# Side-chain changes in an antibody Fv against a Lactobacillaceae helix-turn-helix regulator

Target, a helix-turn-helix transcriptional regulator or one domain of it: MKRLRELRLENAETQLDLSVELDFDAQEISRYERGVVSPSLKRLIMIADYFDVSIDYLVGRSDER

Starting Fv: VH: EVQLVESGGGLVKPGGSLRLSCAASGYTSSAYGTHWVRQAPGKGLEWIGYINNKSGRKHYNEKFKTRFTISVDKAKNSAYLQMNSLRAEDTAVYYCTRTTPDSIPLLYWGQGTLVTVSS VL: DIQMTQSPSSLSASVGDRVTITCRASEDINEDIAWYQQKPGKVPKLLIYDADTLQTGVPSRFSGTGSGTDYTLTISSLQPEDVATYFCQQWISKQMTFGQGTKLEIK

The site spans helical target residues, including R5, R8, L16, D17, V20 and R31, and loop residues A12–T14 and F24–Q27. Numbering is sequential along each chain, not by an antibody scheme. All structures and binding outcomes here come from computation, not experiment. The starting Fv is the first lead.

## Round 1: heavy D102Q

Heavy D102, in CDR-H3, forms salt bridges with target R5 and R8 but lies near the like-charged E33. Glutamine is predicted to impair binding, and the change is dropped. The model cannot place this variant confidently. Pairing with the arginines probably outweighs any repulsion from E33.

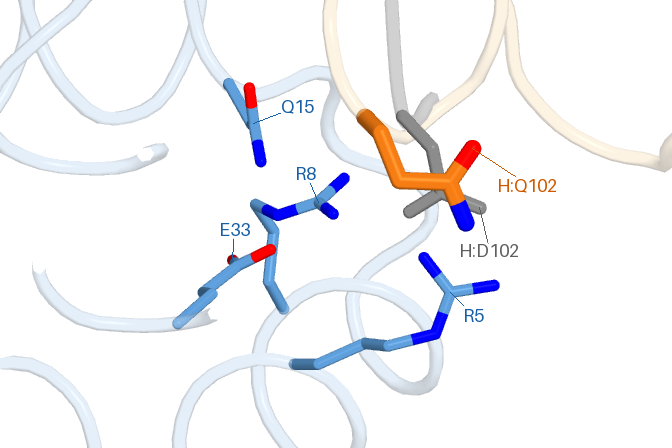
Heavy D102Q with target R5, R8, Q15 and E33, showing the old side chain in gray, the new in orange and the target's residues in blue. Only one of the repeated predictions is pictured each time, with dashes for its possible hydrogen bonds; the text follows the consensus of the predictions, so the two can differ.

## Round 2: heavy K54L

Heavy K54, in CDR-H2, grazes target A12. Predicted binding is essentially unchanged, so the lead stands. Leucine packs against A12 while heavy Y32 loses that contact, suggesting an even trade.

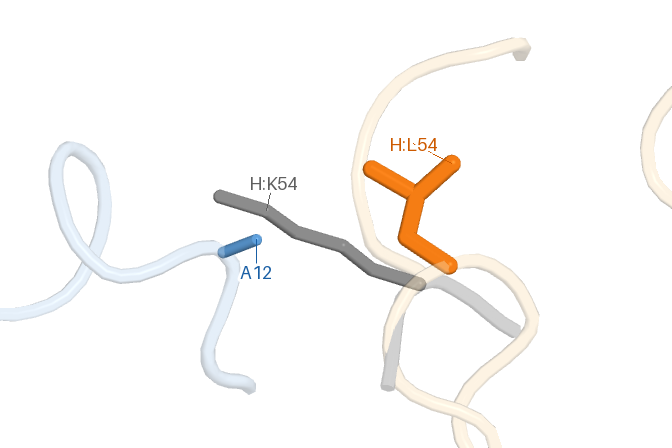
Heavy K54L near target A12, with the old binder laid onto the new pose.

## Round 3: heavy Y32D

Heavy Y32, in CDR-H1, rests against target A12. The variant matches the lead in silico and is not kept. Aspartate only brushes target T14, but heavy A31 now meets target A12 and E13, possibly compensating for the missing ring.

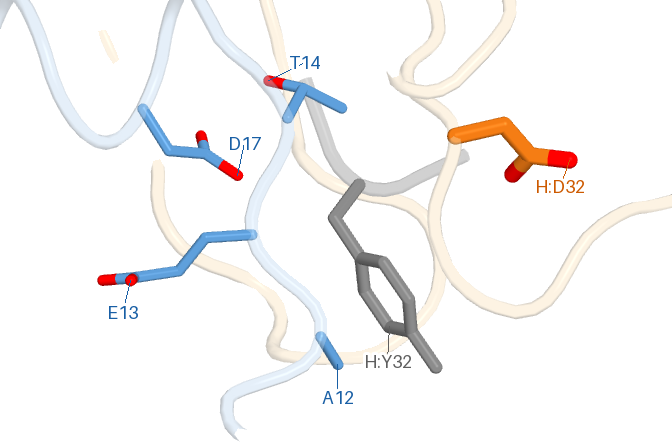
Heavy Y32D with target A12, E13, T14 and D17.

## Round 4: heavy G33N

Heavy G33, in CDR-H1, makes marginal contact with target T14. Asparagine is predicted to improve binding, and this variant becomes the current lead. The added amide packs against T14 and hydrogen-bonds to it, probably filling space that glycine leaves empty. Heavy A31 replaces heavy Y32 against target A12, and heavy P101 loses its packing with target L9.

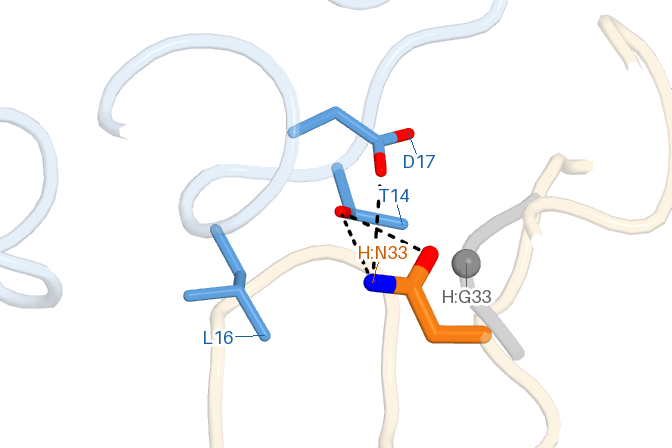
Heavy G33N with target T14, L16 and D17.

## Round 5: light W91T

Light W91, in CDR-L3, lies against target Q27. Threonine outperforms it in silico and is carried forward. Light T91 and light D50 now hydrogen-bond to Q27, and heavy I104 reaches target L16. The glutamine's amide seems better served by small polar partners than by a bulky ring.

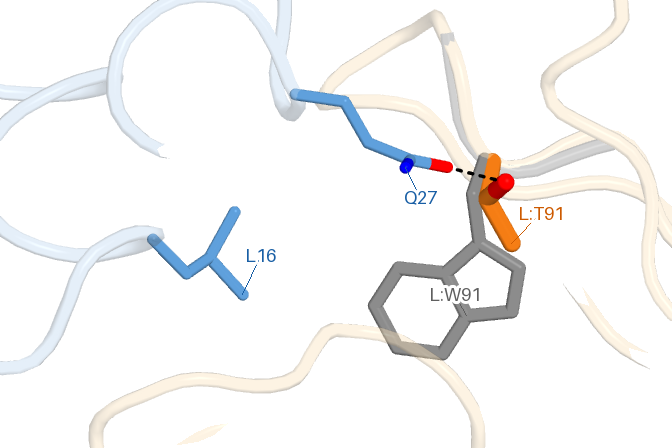
Light W91T with target L16 and Q27.

## Round 6: heavy H59Q and light N30L/S93R

Heavy H59 (CDR-H2) packs against target V20, light N30 (CDR-L1) hydrogen-bonds through its backbone to target R31, and light S93 (CDR-L3) skims target A26. Predicted binding is much weaker, and the set is discarded.

The V20 and R31 contacts persist, and light R93 gains a salt bridge with target D25. Heavy R57 shifts from target E13 toward E21 and loses its hydrogen bond to target Y50. No single change can be blamed, but a new salt bridge evidently does not guarantee a gain.

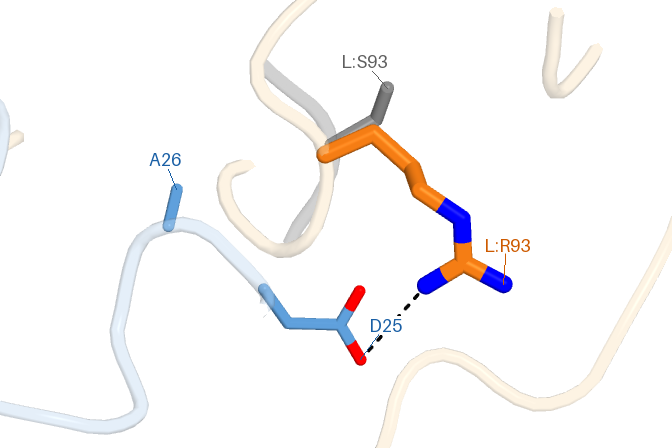
Light S93R with target D25 and A26.

## Round 7: heavy S55Y/S103E/I104L

Heavy S55 (CDR-H2) lightly touches target A12 and D17. In CDR-H3, heavy S103 grazes target Q15, and heavy I104 packs against target L16 and Q27. Together the changes are predicted to weaken binding sharply, so none is kept. Heavy Y55 meets target N11, while the other new residues retain the old partners. These contacts do not explain the loss.

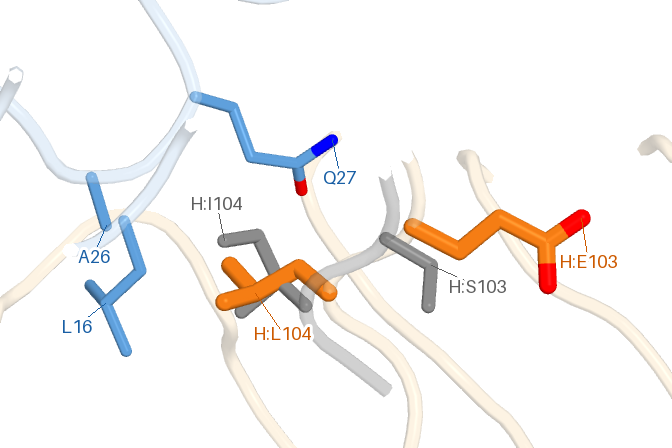
Heavy I104L and S103E with target L16, A26 and Q27.

## Round 8: heavy N52W

Heavy N52, in CDR-H2, hydrogen-bonds to the target A12 backbone and to target D17, against which it also packs. Tryptophan underperforms badly in silico and is rejected. No reliable pose emerges. The indole is probably too large to reproduce the compact amide's bonding.

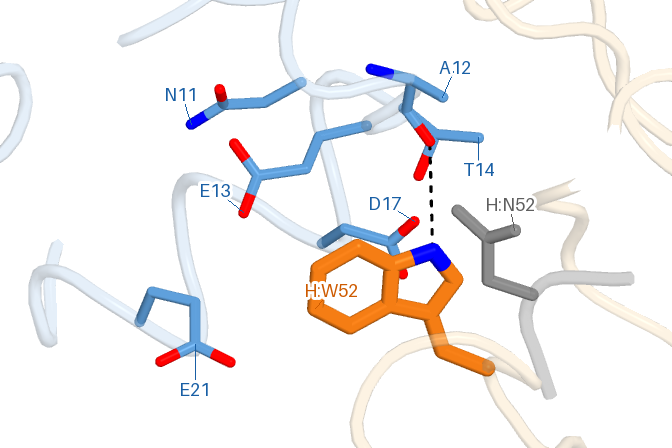
Heavy N52W with target N11–T14, D17 and E21.

## Round 9: heavy Y50L

Heavy Y50, in CDR-H2, covers target L16, D17 and V20 and hydrogen-bonds to D17. Predicted binding is weaker with leucine, so tyrosine stays. Leucine reaches only L16, and a new hydrogen bond from heavy N33 to target D17 apparently cannot make up the difference. Tyrosine likely suits this mixed surface by offering both a broad ring and a hydroxyl.

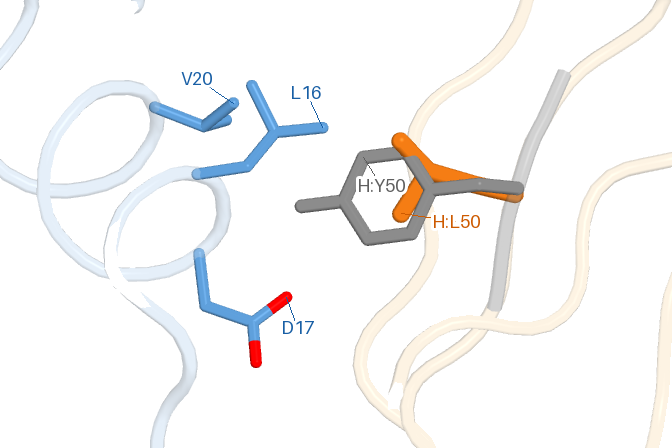
Heavy Y50L with target L16, D17 and V20.

## Round 10: heavy S55R and light I92Y/K94T

Heavy S55 sits at the edge of target A12 and D17. In CDR-L3, light I92 packs against target D25 and pairs backbone to backbone with A26. Light K94 contacts target V20, forms a salt bridge with D23 and hydrogen-bonds to the F24 backbone. The combination is predicted to strengthen binding and becomes the current lead.

Heavy R55 packs along target A12 and E13, forms a salt bridge with E13 and hydrogen-bonds to the N11 backbone. Light Y92 keeps the old contacts and adds a hydrogen bond to target D25. Light T94 gives up the lysine's polar contacts and rests on target V20 and A26, while light N30 loses its bond to target R31. New partners for the acidic residues may account for the gain, but the individual contributions are unresolved.

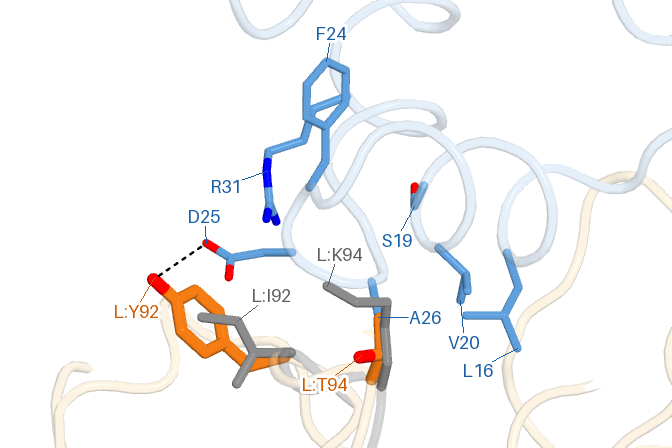
Light K94T and I92Y with target L16, V20, F24–A26 and R31.

## Round 11: light D32L

Light D32, in CDR-L1, packs against target Q27 and forms a salt bridge with R31. Leucine is predicted to impair binding severely and is not adopted. The packing survives, but the salt bridge disappears, and the hydrogen bond to Q27 from light D50 gives way to one from the light T91 backbone. Leaving target R31 without its counter-charge is the likely main cost.

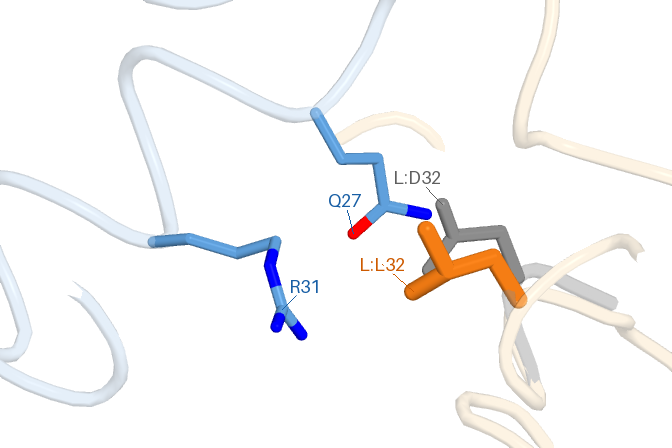
Light D32L with target Q27 and R31.

## Round 12: heavy K54Q

In the current lead, heavy K54 packs against target A12. Glutamine leaves predicted binding about level, and lysine is retained. The A12 contact remains, although heavy R55 loses its salt bridge with target E13. As with leucine earlier, the charge at heavy position 54 appears unimportant.

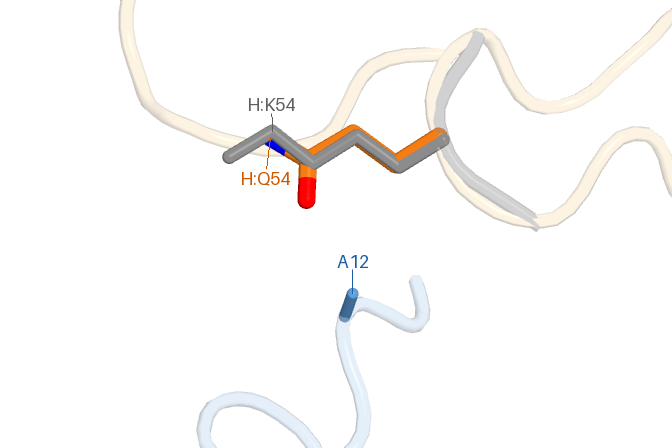
Heavy K54Q beside target A12.

## Round 13: heavy T99N/I104V and light M96F

Heavy T99 (CDR-H3) has no stable target contact, heavy I104 packs against target L16 and Q27, and light M96 (CDR-L3) meets target L16. The variant performs much like the lead in silico and is set aside.

Heavy N99 brushes target T14 and L16, heavy V104 keeps only Q27, and light F96 spans L16 and A26. Heavy R55 loses its salt bridge with target E13, and heavy R57 its packing with D17. Gains and losses may cancel.

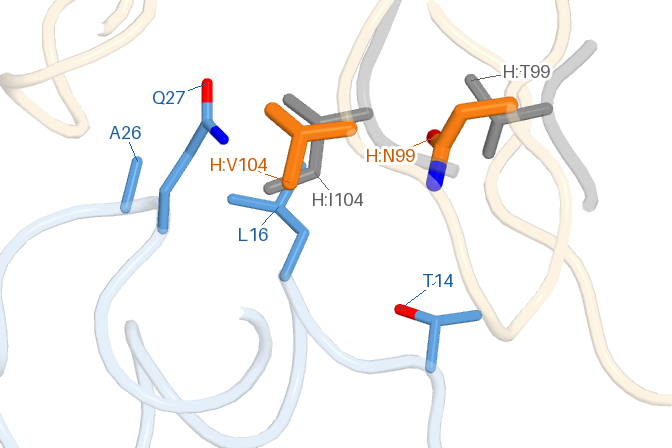
Heavy I104V and T99N with target T14, L16, A26 and Q27.

## Round 14: heavy K58T

Heavy K58, in CDR-H2, makes no lasting contact with the target. Predicted binding hardly moves, and the lead is unchanged. Threonine is similarly out of contact, which probably explains the indifference.

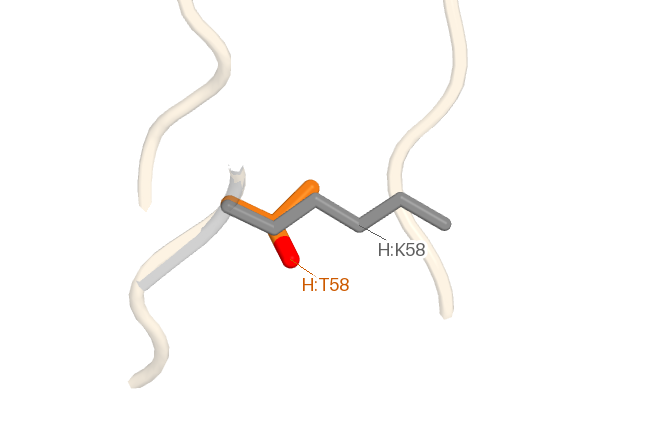
Heavy K58T, with no target residue close enough to draw.

## Round 15: heavy N52H

Heavy N52 still hydrogen-bonds to target D17 and the A12 backbone. Histidine underperforms in silico, so asparagine remains. The ring keeps the backbone bond and the D17 packing but loses the hydrogen bond to D17, while heavy K54 and R55 no longer pack against target A12. Together with tryptophan, this suggests a tight site better fitted by a small amide.

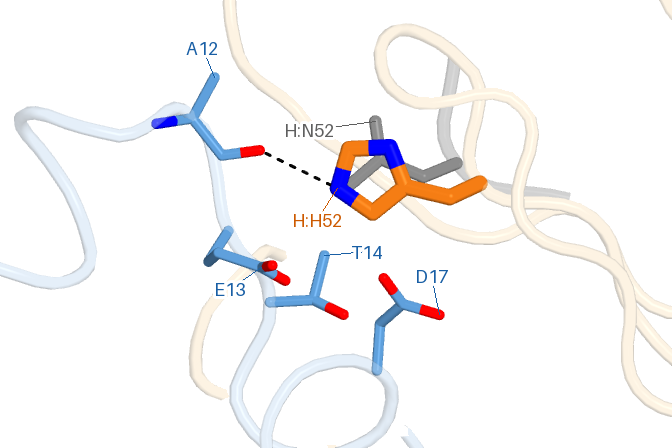
Heavy N52H with target A12–T14 and D17.

## Final design

The best design is the round 10 lead, carrying heavy G33N/S55R and light W91T/I92Y/K94T. Its interface is modelled confidently, and its predicted binding is much stronger than that of the starting Fv.

Final Fv: VH: EVQLVESGGGLVKPGGSLRLSCAASGYTSSAYNTHWVRQAPGKGLEWIGYINNKRGRKHYNEKFKTRFTISVDKAKNSAYLQMNSLRAEDTAVYYCTRTTPDSIPLLYWGQGTLVTVSS VL: DIQMTQSPSSLSASVGDRVTITCRASEDINEDIAWYQQKPGKVPKLLIYDADTLQTGVPSRFSGTGSGTDYTLTISSLQPEDVATYFCQQTYSTQMTFGQGTKLEIK

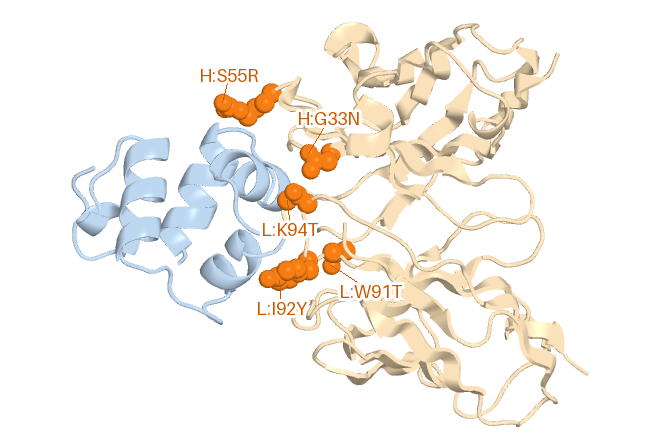
The whole final complex, with the target in pale blue, the binder in pale orange and side chains that differ from the start as orange spheres.

## What the target wants

The predictions favor acidic side chains opposite the target's arginines: heavy D102 for R5 and R8, and light D32 for R31. Around target T14 and D17, they favor compact amides at heavy 33 and 52, plus a tyrosine at heavy 50 that also covers target L16 and V20. Target Q27 prefers a small polar partner, threonine, at light 91. Heavy R55 at target E13, light Y92 at D25 and light T94 at V20 and A26 are supported only as a group.

Heavy 32, 54 and 58 tolerate the substitutions tried. The predictions argue against neutralizing heavy D102 or light D32, placing rings at heavy 52, or trading heavy Y50 for a smaller aliphatic residue.